Designing a nanobody against the endoribonuclease YoeB

This site on YoeB from Oribacterium sinus mixes aromatic and aliphatic side chains with lysines and acidic residues, spread across a strand and neighbouring helices. A binder has to cover the greasy parts while leaving charges of both signs either paired or in water.

Target sequence: MYELKFTKQASKDYKKALQSNLKDIFEKILDELEQNPYQPPTEKLLGYPIPTFSKRVNIKHRIVYNVDNENNVVKILSMWSHYETI

Starting nanobody (VHH): QVQLVESGGGLVQAGGSLRLSCAASESTSDIFYIGWFRQAPGPEREFVATIRTIRDRTYYRNSVKGRFTISRDNAKNTVYLQMNNMKPEDTAVYYCAAAVDDDYRDSPYYKYWGQGTQVTVSS

Folding the sequences together gives this model.
């Protein structure tokens, strides 16, 4: 089981998620990350100094996180999309 | 700035219970943890319990697990410490504190502190 930690950006994003109609899906994905951050589907992001991944929430939103296996920590970097459909 | 005000301290017999409250003056949007430290006679404050404001994860000092329970009322910006089966070694000044980083165990991670409330457990 992994401990979730949040960056300041991810904390702000989490509060937005709680106020949205996506609250339940965000919470479900966060629970899955606590159990197994490698559980598919997930996309490994290249170019990061430690293993970094993205899980899709919907068409607009992703959870970006890295994994510290030595300490069993998943650090949530962001939870609100940087991608827009406009 | 967040201001923290403790209440609920006092005198209790061994085996008894007390409930501490910590009211925050405003929104805790920058706060990762609100929790409790205590200081018996001596130089060091020791960690007691804390609650993470994201997903309400709780953490306890081993010596209080099963006896103390921390909880949060988001609507009131208030954190509670229910202290049951109290022992003379629980006697201390209890401080509410708030951390601005996602780290919880050590007092330097806590930026905001209350004035403290005395808890005394008689034998």
């Amino acid at each position: 089981m992994y401990e979730l930690k949040f960056t300041k950006q991810a904390s702000k994003d989490y509060k937005k998620a709680l106020q949205s109609n996506l609250k339940d899906i965000f919470e479900k994905i966060l629970d899955e990350l606590e159990q197994n951050p490698y559980q598919p589907p997930t996309e490994k992001l290249l170019g990061y100094p430690i293993p970094t991944f993205s899980k899709r929430v919907n068409i607009k939103h992703r959870i970006v996180y890295n994994v510290d296996n030595e300490n069993n920590v998943v650090k949530i970097l962001s939870m609100w999309s940087h991608y827009e459909t406009i | 700035q967040v201001q923290l005000v403790e209440s609920g301290g006092g005198l209790v017999q061994a085996g008894g219970s007390l409930r501490l409250s910590c009211a925050a003056s405003e929104s805790t949007s920058d706060i990762f943890y609100i929790g409790w430290f205590r200081q018996a006679p001596g130089p060091e404050r020791e960690f007691v319990a804390t609650i993470r404001t994201i997903r309400d994860r709780t953490y306890y000092r081993n010596s209080v697990k099963g006896r103390f329970t921390i909880s949060r009322d988001n609507a009131k910006n208030t954190v509670y410490l229910q202290m049951n089966n109290m022992k003379p070694e629980d006697t201390a000044v209890y401080y509410c504190a708030a951390a601005v980083d996602d780290d919880y165990r050590d007092s330097p991670y806590y930026k905001y502190w209350g004035q403290g409330t005395q808890v005394t457990v008689s034998s």

The binding verdicts here come from calculations on predicted structures, so neither structures nor outcomes were measured. Numbering is sequential along each chain, not by an antibody scheme. A script chose the swaps, all in the nanobody, and each trial was built on and compared with the best design so far.

In the starting model, the nanobody's F32 (CDR1) lay against target F6, K8 and S11, and its I54 (CDR2) against target F6, S11 and Y14. Its R55 and R57 paired with helical acids on YoeB, while its D102 and D103 (CDR3) met the strand.

Trial 1. F32P/I54W had a strongly negative predicted effect. Both original residues rested on target F6 and S11, and the variant had no reliable docking position. Proline removes an aromatic ring and constrains the backbone, while tryptophan adds considerable bulk, so either could have spoiled the fit.

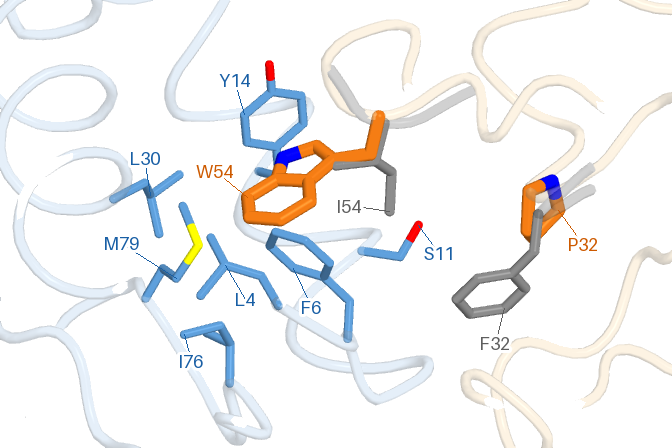
F32P/I54W laid onto the earlier pose, with old side chains gray, new ones orange, and target residues including F6, S11 and Y14 blue. Throughout, dashed lines are the polar contacts of just the one model drawn; the text counts only contacts that most of the models share.

Trial 2. For I54L/Y104P, the predicted effect was sharply negative. Nanobody I54 had covered target F6, S11 and Y14, whereas Y104 only grazed target E3. The new complex could not be modelled confidently, and the old contacts do not explain so large a loss.

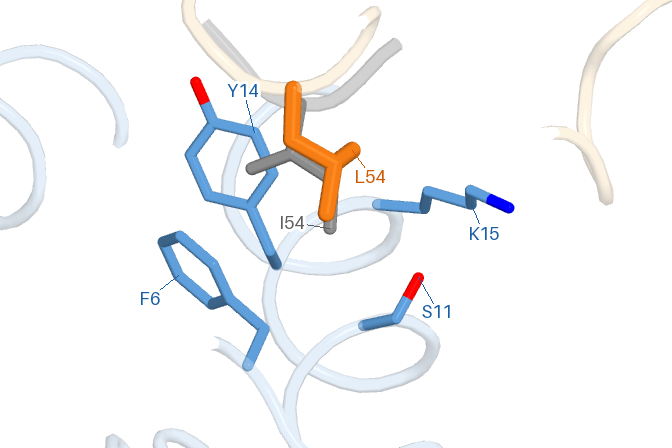
I54L beside target F6, S11, Y14 and K15.

Trial 3. I54A/D103Q came out negative in the prediction. No dependable pose emerged. Alanine probably covers less of the aromatic patch, and neutral glutamine cannot reproduce the salt bridge from D103 to target K5, but the two costs could not be separated.

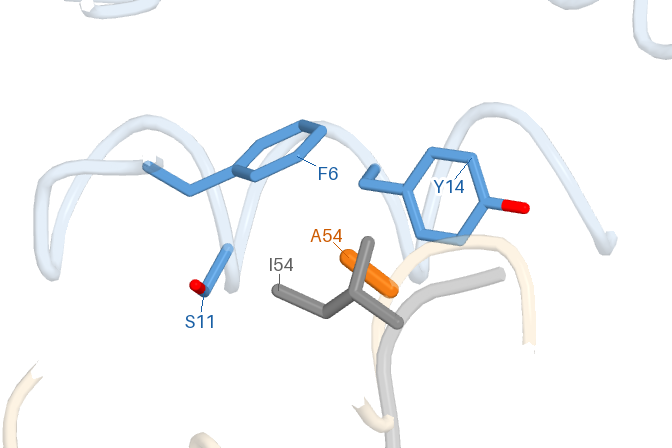
I54A with target F6, S11 and Y14.

Trial 4. The predicted effect of F32V/I54W was strongly negative. Two residues that had shared target F6 changed size in opposite directions, and the nanobody's placement became uncertain. Both stayed hydrophobic, which suggests that this patch needs a particular shape as well as greasiness.

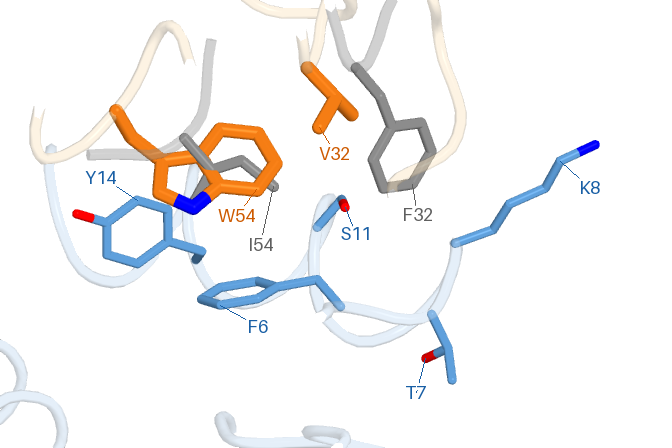
F32V/I54W near target F6, K8, S11 and Y14.

Trial 5. I54R/Y59S/D103E gave a large negative predicted effect. Previously, nanobody Y59 had brushed target E3 and D103 had paired with target K5. A charged arginine against the aromatic patch is a plausible culprit, though with three swaps and no trustworthy pose this remains a guess.

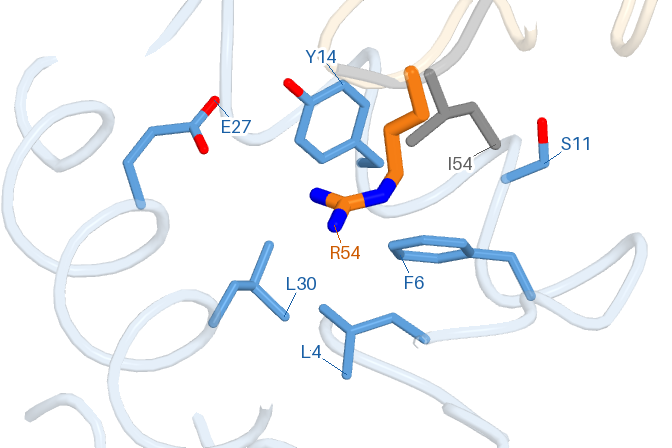
I54R laid onto the earlier pose, among target F6, Y14, E27 and L30.

Trial 6. With R52S/I54L/D103E, the predicted effect was positive, and all three swaps were carried forward. S52 gave up the arginine's hydrogen bond to the backbone of target L4. L54 kept the packing on target F6, S11 and Y14 and added a backbone hydrogen bond to Y14, while E103 paired with target K75 instead of K5. Nanobody Y59 and R105 settled against target E3, although D102 also came near that like charge. Since I54L was also in trial 2, its value may depend on the accompanying swaps.

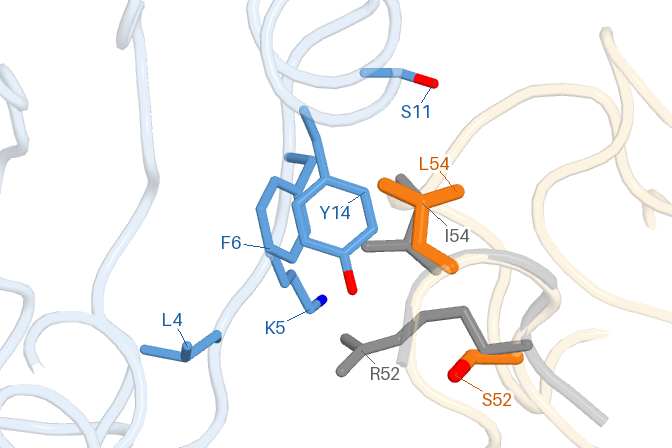
R52S/I54L with target L4, F6, S11 and Y14.

Trial 7. L54I/D102H was strongly negative in the prediction. Isoleucine kept the packing but lost the backbone hydrogen bond to target Y14. H102 still lay on target K5 and bonded to the F6 backbone, added packing on F6, and removed the like-charge approach to target E3. These modest changes do not account for the size of the drop.

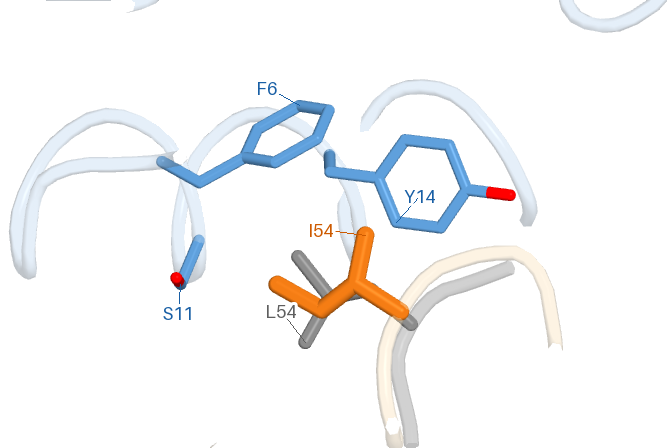
L54I against target F6, S11 and Y14.

Trial 8. A large negative predicted effect followed S29Q/D102V. Nanobody S29 had made a backbone hydrogen bond to target K15, and D102 had bonded to the backbone of target F6. The variant could not be placed reliably, perhaps because branched, nonpolar valine suits a polar strand edge poorly.

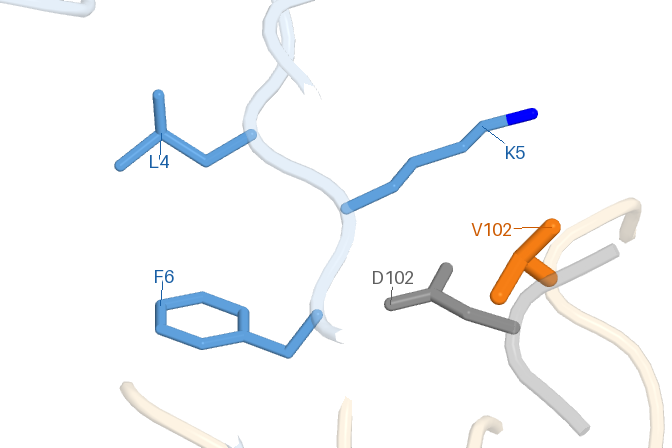
D102V beside target L4, K5 and F6.

Trial 9. For F32L/L54V/R57K, the predicted effect was heavily negative. No convincing pose remained. The swaps look conservative, but they shrank two side chains covering target F6 and replaced the arginine that bridged target D31 and E34. Lysine keeps the charge, yet may span two acids less readily.

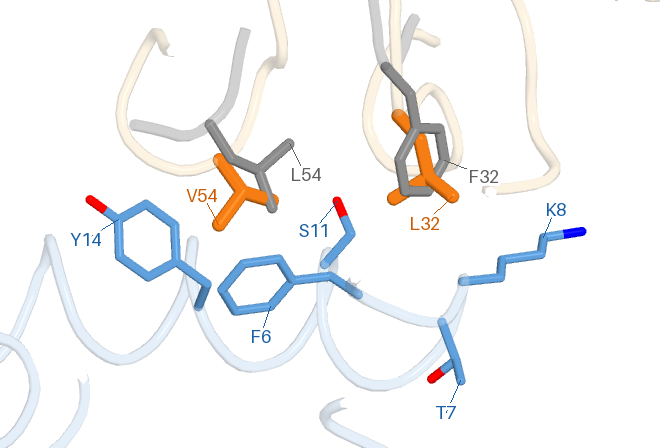
F32L/L54V with target F6, K8, S11 and Y14.

Trial 10. L54W/R57K/D102M had a strongly negative predicted effect. It altered the contacts with YoeB's aromatic patch, acidic helix and strand together, leaving the binding mode unresolved. Every variant with tryptophan at 54 fared badly, consistent with crowding, although that swap was never tested alone.

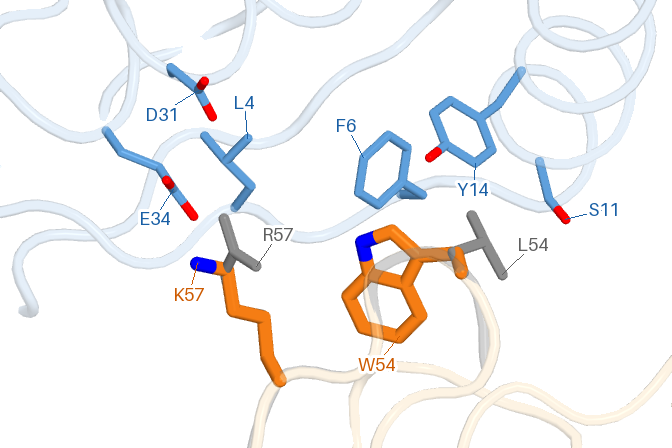
L54W/R57K laid onto the earlier pose, near target F6, Y14, D31 and E34.

Trial 11. The prediction for D30W/D102N was negative. Nanobody D30 had barely reached target K15, and W30 found no stable partner. N102 retained the contacts with target K5 and the F6 backbone. Elsewhere, the backbone hydrogen bonds to target K15 and Y14 disappeared, as did F32's packing on target S11, suggesting a shift across the interface.

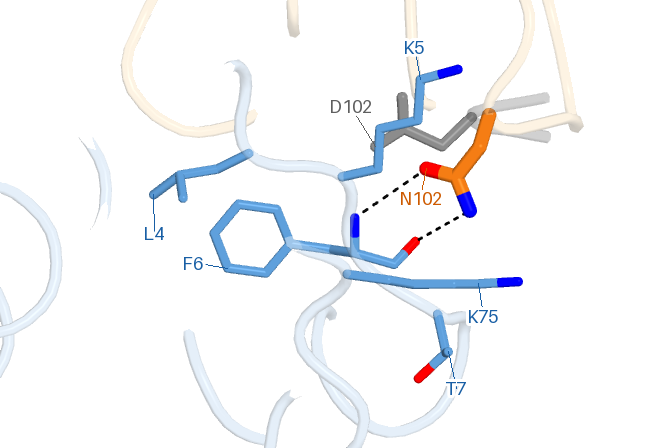
D102N with target K5, F6, T7 and K75.

Trial 12. L54N/R105E produced a sharply negative predicted effect. It put a polar amide where leucine had covered target F6 and Y14, and an acid where arginine had paired with target E3. Poorer packing or charge repulsion could each explain why no reliable complex was found.

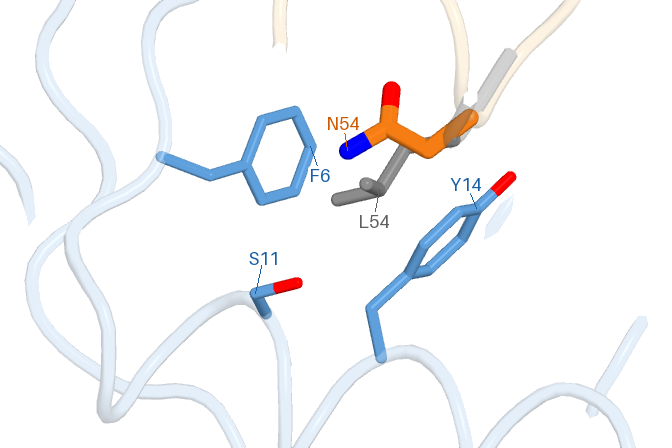
L54N beside target F6, S11 and Y14.

Trial 13. S29D/Y33H had a positive predicted effect and became the best design so far. D29 kept the backbone hydrogen bond to target K15, whose positive charge may favor a nearby acid. H33 had no lasting contact where tyrosine had skimmed target E3. In CDR3, D101 gained a salt bridge to target K8 and Y104 packed on target E3, while R105 lost its contacts with that glutamate and D102 no longer sat close to it. The benefit may therefore have been partly indirect.

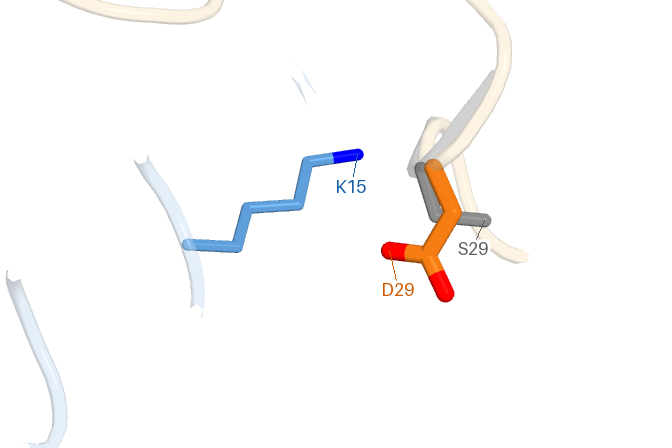
S29D next to target K15.

Trial 14. With V100D/D102Y, the predicted effect was strongly negative. Nanobody V100 had made a backbone hydrogen bond to target K8, and D102 had held target K5 and F6. The new pose was uncertain, possibly because an added charge or a bulky ring distorted this stretch of CDR3.

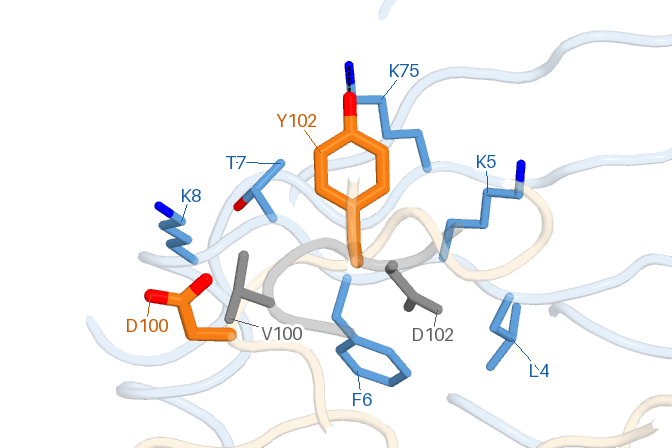
V100D/D102Y near target K5, F6, K8 and K75.

Trial 15. D30R/F32I/R57S came out heavily negative in the prediction. Nanobody D30 had no regular partner, but F32 had covered target F6, T7, K8 and S11, and R57 had bridged target D31 and E34. Losing the ring or those salt bridges seems the likeliest reason that no credible pose remained.

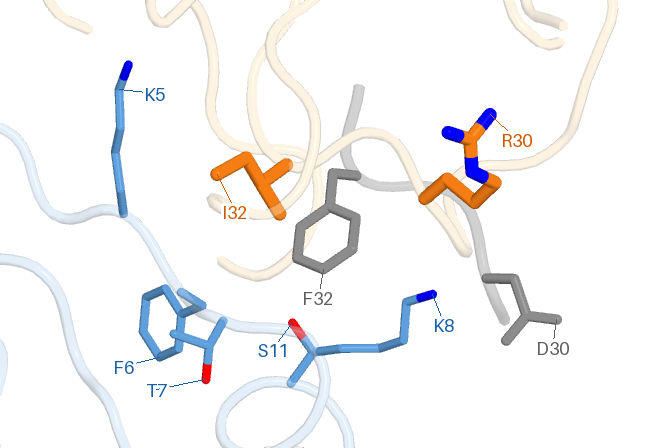
D30R/F32I with target F6, T7, K8 and S11.

Trial 16. The predicted effect of R57F/D102L was large and negative. Hydrophobic side chains replaced the partners of target D31 and E34 on one side and target K5 and the F6 backbone on the other. Docking became unreliable, plausibly because covering polar groups without pairing them is costly.

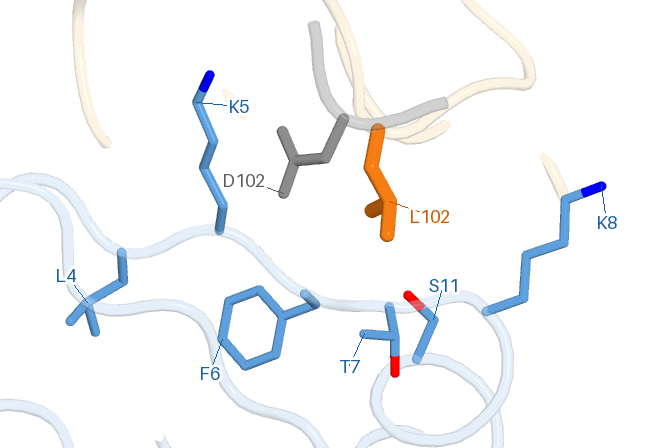
D102L beside target K5, F6, T7 and K8.

Trial 17. V100W/D102Y gave a strongly negative predicted effect. Two large aromatics replaced residues that had hydrogen-bonded with target K8 and F6, and the model found no dependable arrangement. Sharing D102Y with trial 14 makes tyrosine a suspect, but position 100 changed both times.

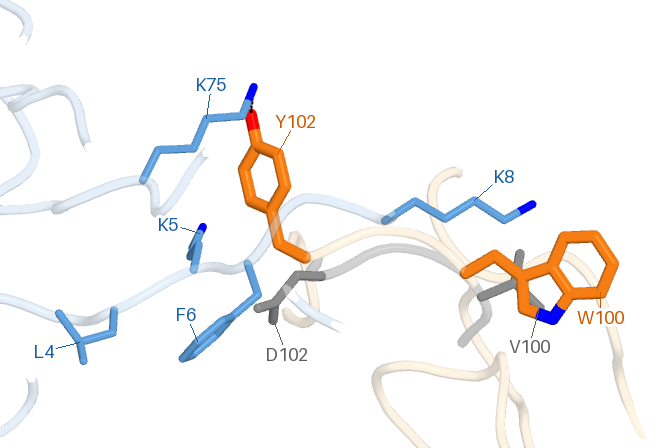
V100W/D102Y with target K5, F6, K8 and K75.

Trial 18. For D101T/Y104P, the predicted effect was positive, and both swaps were kept. T101 gave up the salt bridge to target K8. Y104 had packed on and hydrogen-bonded to target E3, whereas proline only brushed target E3 and K5. Nanobody R105, however, regained its salt bridge to E3. Proline may have favored a useful loop shape here, though its presence in trial 2 argues against a general benefit.

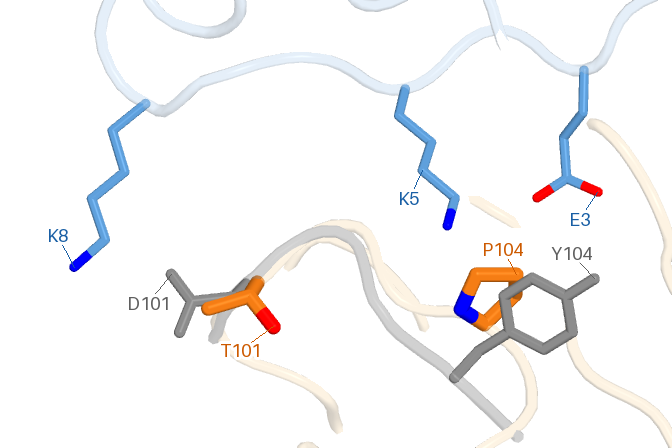
D101T/Y104P near target E3, K5 and K8.

Trial 19. Y59N/E103V was sharply negative in the prediction. Nanobody Y59 had rested on target E3, and E103 by now packed against and paired with target K5. Neither replacement held a steady contact, and R105's bridge to target E3 vanished too, so the grip on the strand probably loosened.

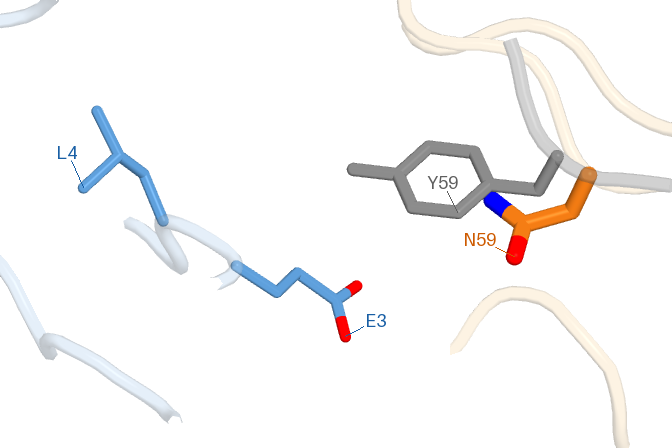
Y59N beside target E3 and L4.

The best design overall came from trial 18 and carried S29D/Y33H/R52S/I54L/D101T/D103E/Y104P. Relative to the start, the predicted effect was strongly positive, with moderate confidence in the modelled interface.

Final sequence: QVQLVESGGGLVQAGGSLRLSCAASESTDDIFHIGWFRQAPGPEREFVATISTLRDRTYYRNSVKGRFTISRDNAKNTVYLQMNNMKPEDTAVYYCAAAVTDEPRDSPYYKYWGQGTQVTVSS

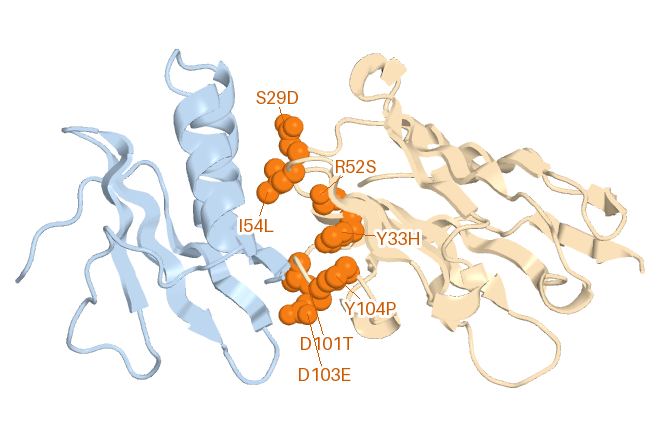
The final complex, with YoeB pale blue, the nanobody pale orange, and side chains that differ from the start as orange spheres.

The predictions favor a closely fitted hydrophobic centre, with phenylalanine at nanobody position 32 and leucine at 54 sharing target F6 and S11, and the leucine extending to target Y14. Beside it, the models keep arginines facing the acidic helix. Nanobody R55, which was never varied, packs on target F6, Y14 and L30 and pairs with target E27, D31 and E34, while R57 also pairs with the last two.

Along the strand, the favored binder has aspartate at 102 for target K5 and the F6 backbone, glutamate at 103 for target K5, and tyrosine at 59 and arginine at 105 for target E3. Position 29 supplies a backbone hydrogen bond to target K15 as either serine or aspartate.

Because swaps always came in groups, the cautions are inferences. The predictions disfavor replacing the binder's F32, R57 or D102, making position 54 smaller, much larger or polar, and stripping away the partners of target E3 and K5. They leave more room at binder positions 33, 52, 101 and 104, where improved designs gave up direct contacts while the hydrophobic centre stayed intact.